Interviewer: The target is bacterial 3-oxoacyl-(acyl-carrier protein) reductase.

Target sequence: MSGLENRTALITGGASGIGAASAALMSARGARVVVADLGEGAPPEGGRAERLDVTDAEAVTDLLDRLAAEGWLPDILVNSAGMREFADPLEIAEADWLRILNVNLNGTFNVAQGVARRLRDTGRSGAIVNVASTSGLLASEGRAAYVSAKHGVVGLTKQLSLDLGPLGIRVNAVAPGVIRTPMTEMYFSDPDMSDRLRRAYPLGRAGAPEEVAEVIAFLASDLARYVTGAVVPVDGGYTAGRRK

Starting minibinder: MTKKQKRRLRHRLEQFLNELYDLQEFYDPDDNKIPVPSEALKIIFAGIPVDDHEEIQDFAKSLGDRTLKELVEATREFLELVDKMDDDDDDDR

This is the structural model for those sequences.
Amino acid sequence: MSGLENRTALITGGASGIGAASAALMSARGARVVVADLGEGAPPEGGRAERLDVTDAEAVTDLLDRLAAEGWLPDILVNSAGMREFADPLEIAEADWLRILNVNLNGTFNVAQGVARRLRDTGRSGAIVNVASTSGLLASEGRAAYVSAKHGVVGLTKQLSLDLGPLGIRVNAVAPGVIRTPMTEMYFSDPDMSDRLRRAYPLGRAGAPEEVAEVIAFLASDLARYVTGAVVPVDGGYTAGRRK
Amino acid sequence: MTKKQKRRLRHRLEQFLNELYDLQEFYDPDDNKIPVPSEALKIIFAGIPVDDHEEIQDFAKSLGDRTLKELVEATREFLELVDKMDDDDDDDR
């Protein structure tokens, strides 16, 4: 069993969804976990919860300095904070466009930069896992800002893997497909949804947050020590090709 | 509402929108009426003083039997309303 003993993981967007599932799994595998989110949620037992707006570079700096001073500097980062919006590209307001890019792309960079600087300055290795999306690999109508931001996250993942590899810092992404949550669970029981899922997804269903978390934990672990710059679809086969 | 409660509600509504946006790939947003699950409402409004705010009560009543597009529109309109609601109690502490 791959353990994360003696690792400290910072998980942005960790109060819900994939972030929360990742926090729970990494804690169960022996990591100390810091959950950083704008929302409130309990951290795993023995972990910490912090309020963080990833778009606020000073707040990121302040948090990481506090964590470092307390012996909690992360050597695993999961960038799971994100924001969606749909709009006709001819109607989306500039402020909404910028907000989507800022949260998804700039926020990912802010935290990755902050963690990587401190690992460099202390001579420590580490792992970064960015949560992209199938929207970072393909496009869909009405999602121009989100698709652009998530493609940017894929590009950033590849670039940082090259720049940070000499420091012993691996950088990878997951690209999840549709993931069911408690808020939307009942929609996945709808026969019309089931038919659409079977047509679009070779595995015929939505994924669970825990299924994405397993891939994230693998990428963060020493089992993935030769894996960097990868973008791993966790999407039930959605992006593998066209279905008839 | 306090500033903290307002930020909390706003964040949860944005989470709800994110999840509705994903359903758009599978539902025709104009065609099927879909209910808002009671579990979603519990998550959104946990720790929020719903009884003190008619605007919140009105939003909750508006969610019956809507298409996905109508749910998204109602939720976005409510987010704008939340941004305009008074939160001045934080400055008095």
């Amino acid at each position: 069993m791959s353990g994360l003993e003696n690792r400290t993981a910072l998980i942005t967007g960790g109060a819900s969804g994939i972030g929360a599932a990742s926090a729970a799994l990494m804690s169960a595998r022996g990591a100390r976990v810091v959950v950083a989110d704008l929302g409130e949620g309990a951290p795993p037992e023995g972990g910490r919860a912090e309020r963080l707006d990833v778009t606020d570079a000073e707040a990121v700096t302040d948090l990481l300095d506090r964590l470092a001073a307390e012996g909690w500097l992360p050597d695993i980062l999961v960038n799971s904070a994100g924001m969606r919006e749909f709009a006709d590209p001819l109607e989306i307001a500039e402020a909404d466009w910028l907000r989507i890019l800022n949260v998804n792309l700039n926020g990912t960079f802010n935290v990755a930069q902050g963690v990587a600087r401190r690992l460099r300055d202390t001579g420590r290795s580490g792992a970064i896992v960015n949560v992209a999306s199938t929207s970072g690999l393909l496009a869909s109508e009405g999602r121009a800002a989100y698709v652009s931001a998530k493609h940017g996250v894929v590009g950033l993942t590849k670039q940082l893997s090259l720049d940070l590899g000499p420091l012993g810092i691996r950088v990878n992404a997951v690209a999840p497909g549709v993931i069911r949550t408690p808020m939307t669970e009942m929609y996945f029981s709808d026969p019309d949804m089931s038919d659409r899922l079977r047509r679009a997804y070779p595995l015929g269903r939505a994924g669970a947050p825990e299924e994405v978390a397993e891939v994230i934990a693998f990428l963060a672990s020493d089992l993935a020590r030769y894996v960097t710059g990868a973008v791993v679809p966790v999407d039930g086969g959605y992006t593998a090709g066209r279905r008839k | 509402m306090t500033k903290k409660q307002k930020r909390r509600l706003r964040h949860r509504l944005e989470q709800f929108l994110n999840e509705l946006y994903d359903l758009q790939e599978f539902y025709d947003p104009d065609d099927n009426k879909i209910p808002v699950p009671s579990e979603a409402l519990k998550i959104i409004f946990a720790g929020i003083p719903v009884d003190d705010h008619e605007e919140i009560q009105d939003f909750a009543k508006s969610l019956g039997d809507r298409t996905l597009k109508e749910l998204v529109e109602a939720t976005r309109e409510f987010l704008e309303l939340v941004d305009k609601m008074d939160d001045d109690d934080d400055d008095d502490r």

Designer: Every structure and outcome here reflects a computed view of the interface rather than a laboratory measurement.

Interviewer: What does p.Glu25Asp do in the binder's first helix?

Designer: Predicted binding is essentially unchanged, so the reference, our best design so far, stays. The shorter acid keeps the salt bridge to target Arg143 but loses the hydrogen bond to target Ser140, which seems dispensable.

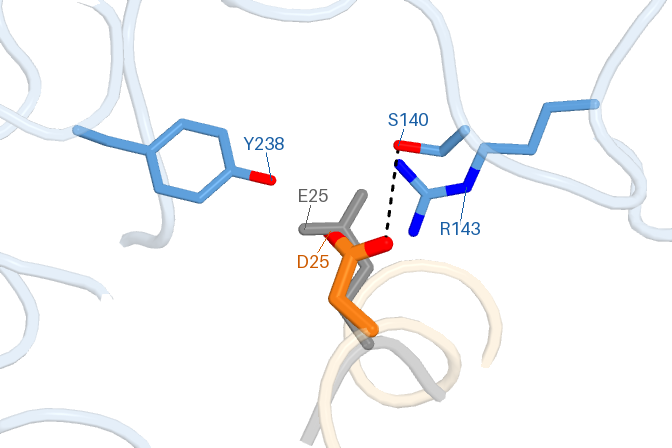
Here p.Glu25Asp appears with target Ser140, Arg143 and Tyr238; old side chains are gray, new ones orange and target residues blue. In every panel, a dashed line is a polar contact in that particular model; a bond that most other predictions lack is treated as absent in the text.

Interviewer: And p.Glu14Ser, in the same helix?

Designer: It is predicted to bind more tightly and becomes the reference. Glutamate only grazes target Met83, and serine makes no lasting contact. The benefit may be indirect, as binder Leu23 and Ile44 now rest against target Thr184 and Met183, respectively.

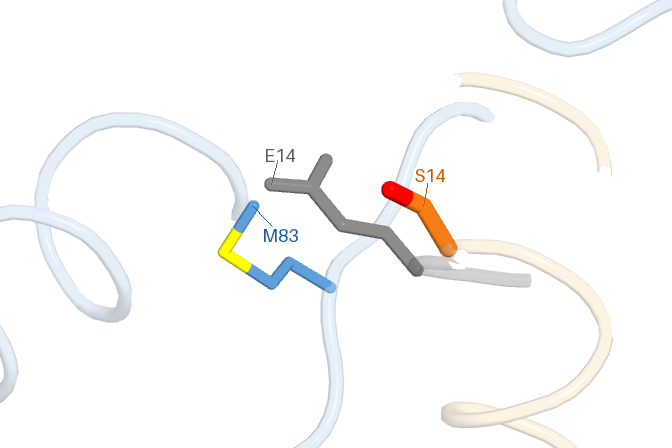
The p.Glu14Ser site is shown beside target Met83.

Interviewer: What about p.Arg8Gln + p.His11Tyr + p.Asn18Asp + p.Tyr27Ala?

Designer: The set is computed to be favorable and carries forward. In the first helix, Gln8 trades a salt bridge with target Glu40 for packing. Tyr11 keeps histidine's contact with target Gly39 and adds hydrogen bonds to target Ser16 and Asp37, while Asp18 adds a salt bridge to target Arg84. In the following loop, Ala27 gives up tyrosine's contacts, including target Tyr187 and Met193. No single change can take the credit.

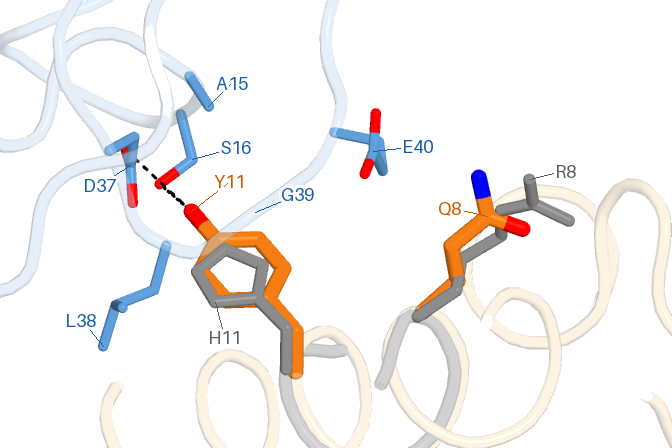
Target Ser16, Asp37, Gly39 and Glu40 accompany p.His11Tyr + p.Arg8Gln.

Interviewer: How does p.Ala40Leu fare in the second helix?

Designer: It is predicted to bind more weakly and is dropped. Both side chains touch target Met183, but binder Ile43 loses that residue and binder Val36 loses target Met186. The extra bulk may push its neighbors away.

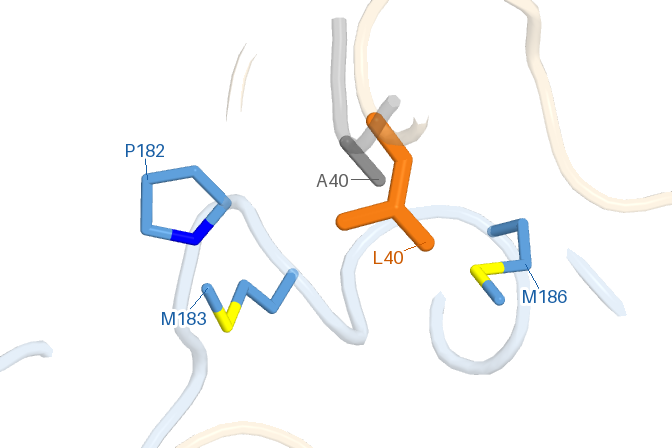
Target Pro182, Met183 and Met186 are drawn with p.Ala40Leu.

Interviewer: And p.Pro37Phe, in the loop before that helix?

Designer: That is computed to be unfavorable, so proline stays. Its contact with target Met186 gives way to one with target Tyr187, and binder Tyr21 and Asp22 lose backbone hydrogen bonds with target Arg143. The large ring may shift the binder's seating.

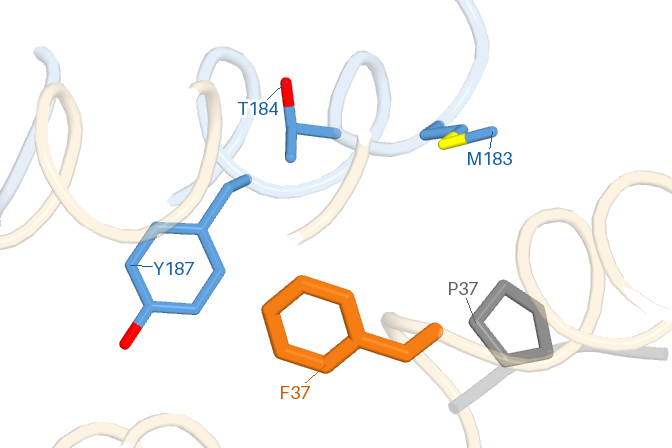
For p.Pro37Phe, the old binder is overlaid on the new pose near target Met183, Thr184 and Tyr187.

Interviewer: What comes of p.Asp28Glu + p.Leu71Val?

Designer: This pair is predicted to bind more tightly, giving a new reference. The longer Glu28, in the loop, lies against target Arg196, which aspartate only brushes. In the fourth helix, Val71 draws back from target Tyr187 while binder Leu20 gains contact there. Either change could be responsible.

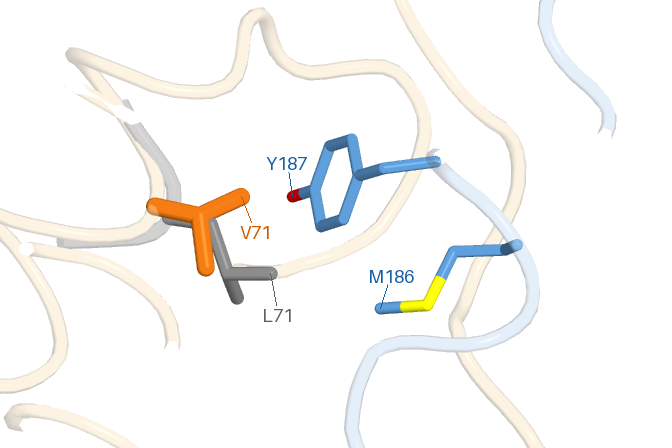
This view shows p.Leu71Val with target Met186 and Tyr187.

Interviewer: How about p.Lys4Arg + p.Gln8Glu + p.Ala40Arg?

Designer: The combination is computed to be strongly unfavorable and is discarded. Early in the first helix, Arg4 gains a salt bridge to target Glu40, but Glu8 puts a negative charge beside that same acid. Arg40 brings bulk and charge against target Met183. Repulsion and crowding are both plausible causes.

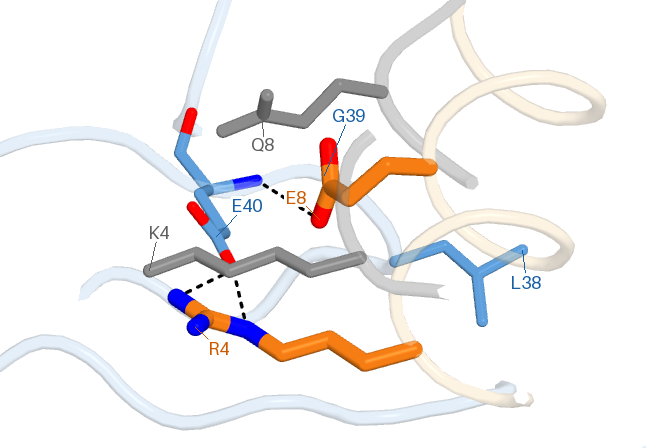
Target Leu38, Gly39 and Glu40 appear with p.Gln8Glu + p.Lys4Arg.

Interviewer: What happens with p.Asp18Pro + p.Asp22Ala?

Designer: Predicted binding is far weaker, and the reference stands. Asp18 hydrogen-bonds to the backbone of target Arg84, and Asp22 pairs with target Arg84 and Arg143. The variant has no reliably placed complex, so its contacts are unknown. Removing these acids could matter, as could putting proline inside a helix.

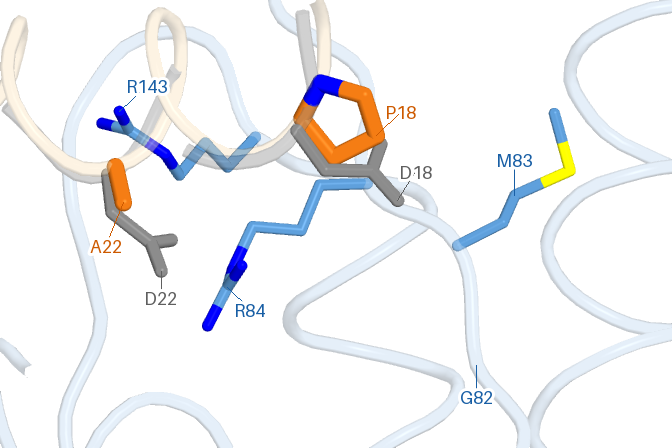
The p.Asp22Ala + p.Asp18Pro sites are drawn with target Met83, Arg84 and Arg143.

Interviewer: And p.Tyr11Glu + p.Ile34Asp + p.Ile43Ala?

Designer: This design is predicted to bind much more weakly and is set aside. Glu11 gains a salt bridge to target Arg51 but forfeits tyrosine's hydrogen bonds. In the loop, Asp34 replaces packing on target Met186 and Tyr187 with a like charge near target Asp190. In the second helix, Ala43 no longer reaches target Pro182 or Met183. The new ion pair apparently cannot offset these losses.

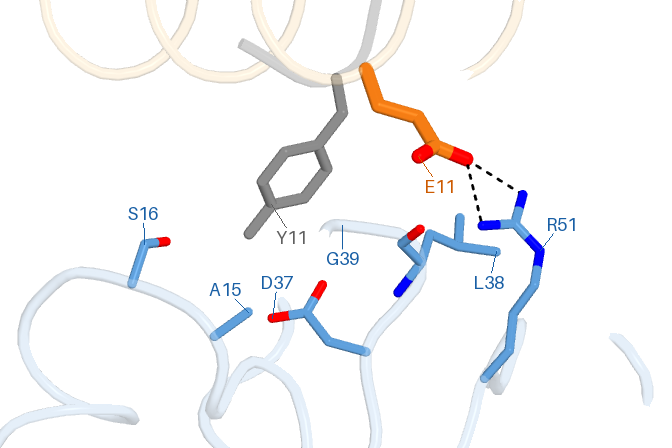
Target Ser16, Asp37, Leu38, Gly39 and Arg51 are shown around p.Tyr11Glu.

Interviewer: What does p.Ile44Phe do in the second helix?

Designer: It is computed to be highly unfavorable, so isoleucine remains. Both residues touch target Met183, though binder Glu25 loses its salt bridge to target Arg143. The ring may fit poorly, but the contacts hardly explain so large a drop.

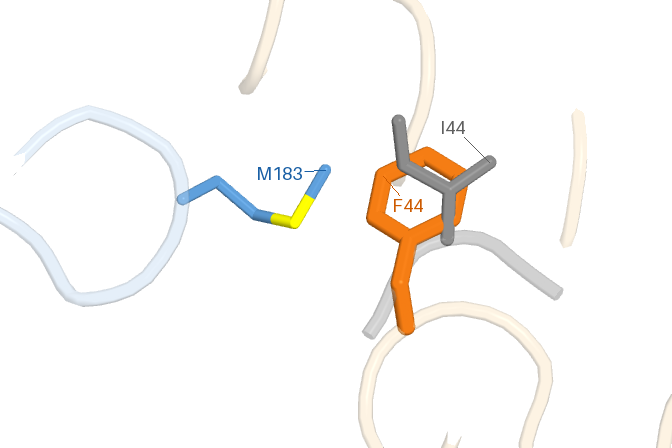
Target Met183 is pictured with p.Ile44Phe.

Interviewer: What about p.Glu19His + p.Asp22Arg + p.Phe26Glu + p.Ala27Arg?

Designer: Binding is predicted to be much weaker, and none is kept. His19 retains the hydrogen bond to target Thr181, and Arg27 pairs with target Asp190. However, Arg22 turns attraction to target Arg84 into likely repulsion. Glu26, ending the first helix, loses phenylalanine's packing on target Val178 and Leu197, a greasy patch probably ill suited to an acid.

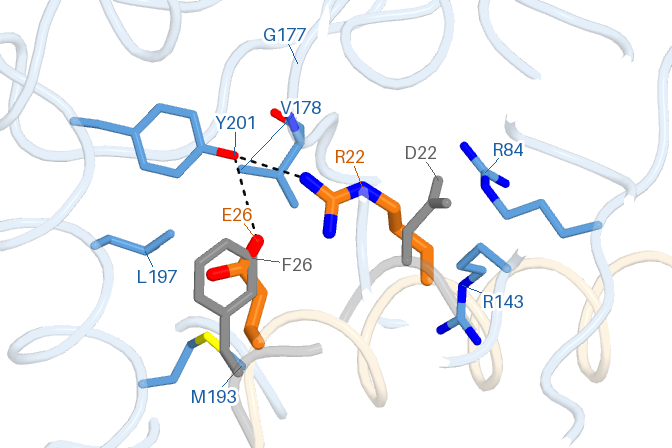
Here p.Phe26Glu + p.Asp22Arg appears with target Arg84, Arg143, Val178, Met193, Leu197 and Tyr201.

Interviewer: And p.Tyr21Trp + p.Asn32Arg + p.Ile34Val?

Designer: The computed effect is unfavorable, leaving the reference in place. Trp21, in the first helix, covers target Arg84, Glu85 and Phe86 as tyrosine does. The loop seems the likelier problem: Arg32 loses hydrogen bonds to target Asp190 and Asp192, and the smaller Val34 keeps target Tyr187 but misses Met186.

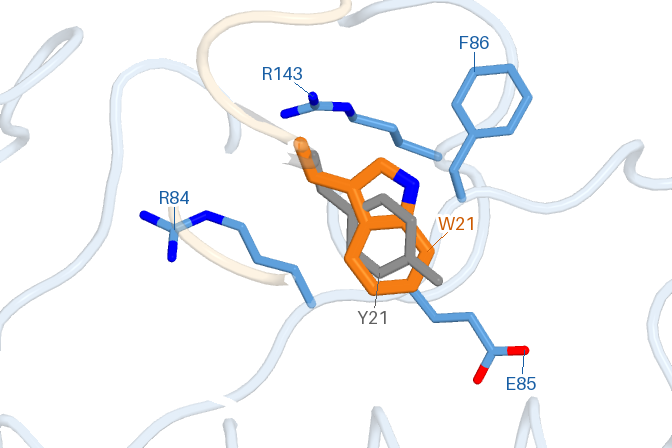
Target Arg84, Glu85, Phe86 and Arg143 accompany p.Tyr21Trp.

Interviewer: How does p.Leu20Thr + p.Asp22Glu turn out?

Designer: It is predicted to bind more weakly and goes no further. Glu22 preserves the salt bridges to target Arg84 and Arg143, whereas Thr20 only skims target Tyr187. Losing leucine's hydrophobic contact may be the cost, though the longer acid could contribute.

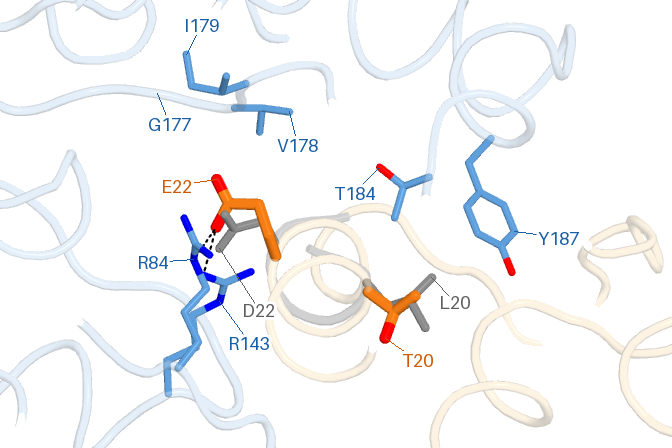
The view of p.Asp22Glu + p.Leu20Thr includes target Arg84, Arg143, Val178, Thr184 and Tyr187.

Interviewer: What about p.Lys4Arg + p.Pro37Ser + p.Asp87Tyr?

Designer: These are computed to be favorable and form the new reference. Arg4 makes a salt bridge with target Glu40, which lysine scarcely reaches. Ser37 keeps proline's contact with target Met186, and position 87, in the binder's tail, has no stable contact either way. Binder Glu19 also gains a hydrogen bond to target Thr184. Arginine may help, but it is never tried alone.

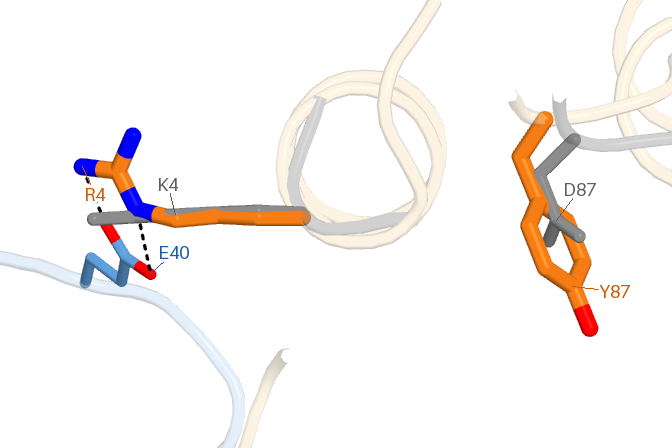
Target Glu40 is drawn in this view of p.Lys4Arg + p.Asp87Tyr.

Interviewer: And p.Tyr11Phe + p.Phe16Leu + p.Asp31Ser + p.Ile34Gln?

Designer: The variant is predicted to bind far more weakly and is dropped. Lacking a hydroxyl, Phe11 cannot hydrogen-bond to target Ser16 and Asp37, and Leu16 loses target Thr184. In the loop, Ser31 surrenders a salt bridge to target Arg196, and Gln34 loses target Met186. The penalty may be cumulative.

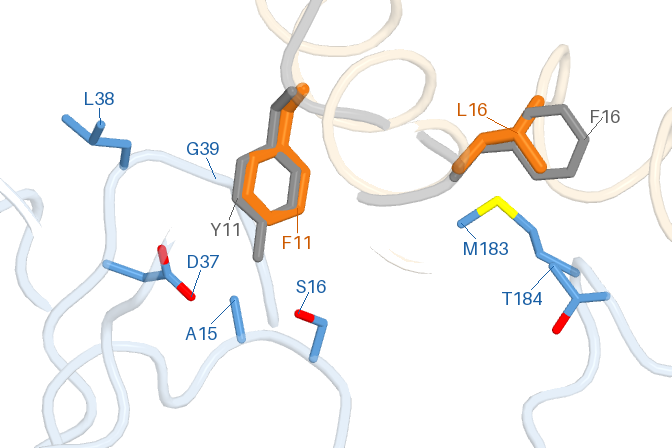
Target Ser16, Asp37, Gly39, Met183 and Thr184 appear with p.Tyr11Phe + p.Phe16Leu.

Interviewer: What does p.Ala60Met + p.Gly64Lys do in the third helix?

Designer: The prediction is about level, so the reference holds. Neither position has a persistent target contact before or after, which probably explains the tolerance.

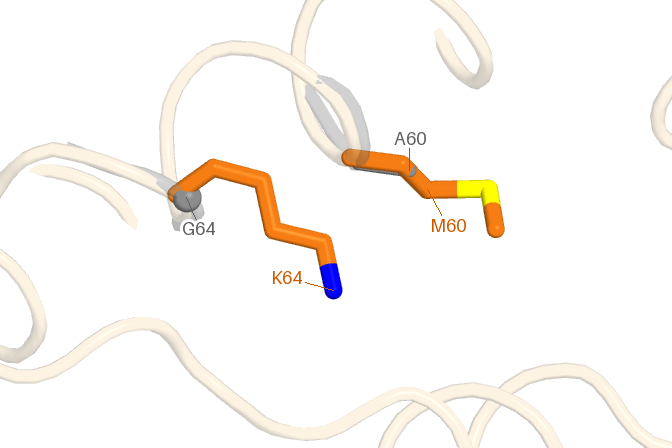
No target residue is near enough to be drawn with p.Ala60Met + p.Gly64Lys.

Interviewer: How about p.Gln8Leu + p.Glu19Leu + p.Leu23Val + p.Val36Pro?

Designer: That is computed to be very unfavorable and is not adopted. Leu8 loses glutamine's hydrogen bond to the backbone of target Glu40, and Leu19 cannot make glutamate's bonds to target Thr181 and Thr184. Val23 and, in the loop, Pro36 keep the same partners. The missing polar groups are therefore the likelier cause.

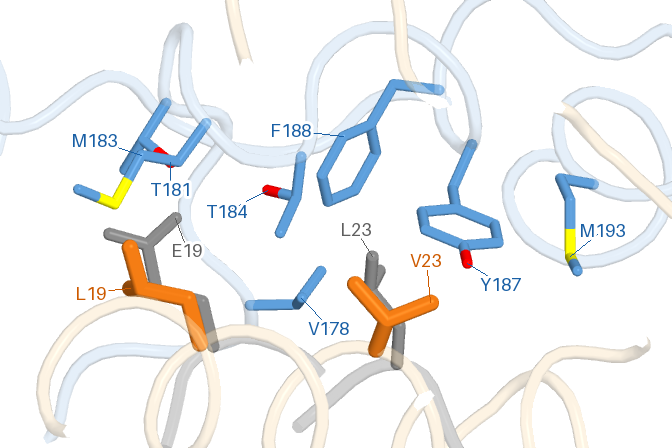
The p.Leu23Val + p.Glu19Leu sites are shown with target Thr181, Met183, Thr184, Tyr187 and Phe188.

Interviewer: And p.Gln8Arg + p.Asp18Asn?

Designer: Predicted binding is comparable, and the reference stays. Arg8 swaps a hydrogen bond for a salt bridge with target Glu40, while Asn18 keeps the bond to the backbone of target Arg84. Both restore starting residues, hinting that the third round's gain owes more to Tyr11 or Ala27.

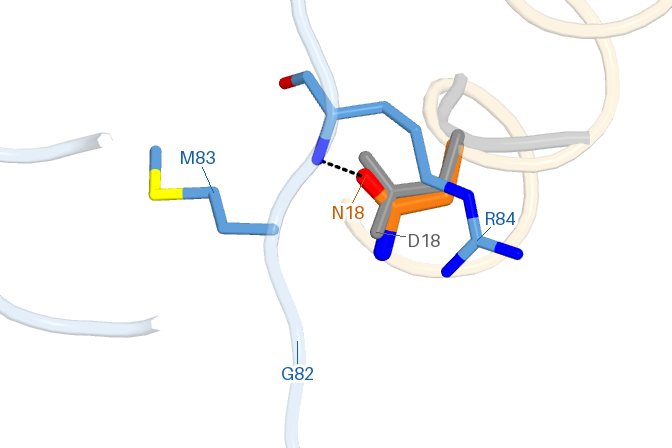
Target Gly82, Met83 and Arg84 are drawn with p.Asp18Asn.

Interviewer: Which design is best overall?

Designer: The reference from round fourteen, predicted to bind far more tightly than the start, with a confidently modelled interface.

Its sequence: MTKRQKRQLRYRLSQFLDELYDLQEFAEPDDNKIPVSSEALKIIFAGIPVDDHEEIQDFAKSLGDRTLKEVVEATREFLELVDKMDYDDDDDR

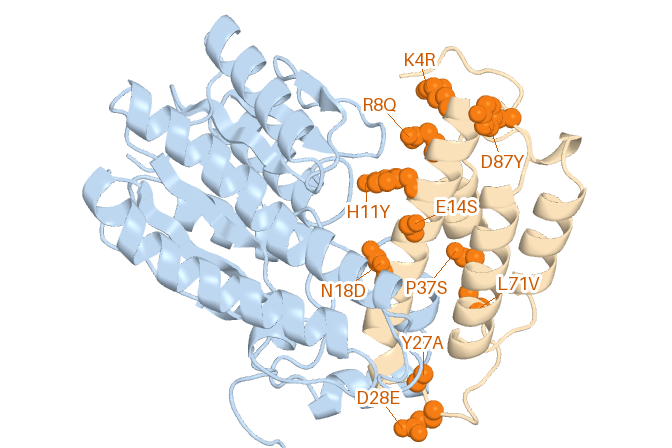
The final complex shows the target in pale blue, the binder in pale orange and side chains that differ from the start as orange spheres.

Interviewer: What does this target want from a binder?

Designer: The predictions favor a first helix mixing polar and hydrophobic contacts, though much of the evidence comes from grouped changes. Its polar side has Arg4 and glutamine or arginine at 8 facing target Glu40, Tyr11 bonding to target Ser16 and Asp37, Glu19 meeting target Thr181 and Thr184, and an acid at 22 pairing with target Arg84 and Arg143. Position 18 accepts aspartate or asparagine, and small serine is preferred to glutamate at 14.

Hydrophobic binder residues Phe16, Leu20, Phe26, Ile34, Ile43 and Ile44 cover the target's Met183, Met186, Tyr187 and the patch around Leu197, while loop acids at 28 and 31 meet target Arg196. The predictions disfavor bulky replacements at binder positions 37, 40 and 44, like charges beside target Glu40, Arg84 or Asp190, and sets of changes that strip away hydrogen-bonding groups or hydrophobic packing.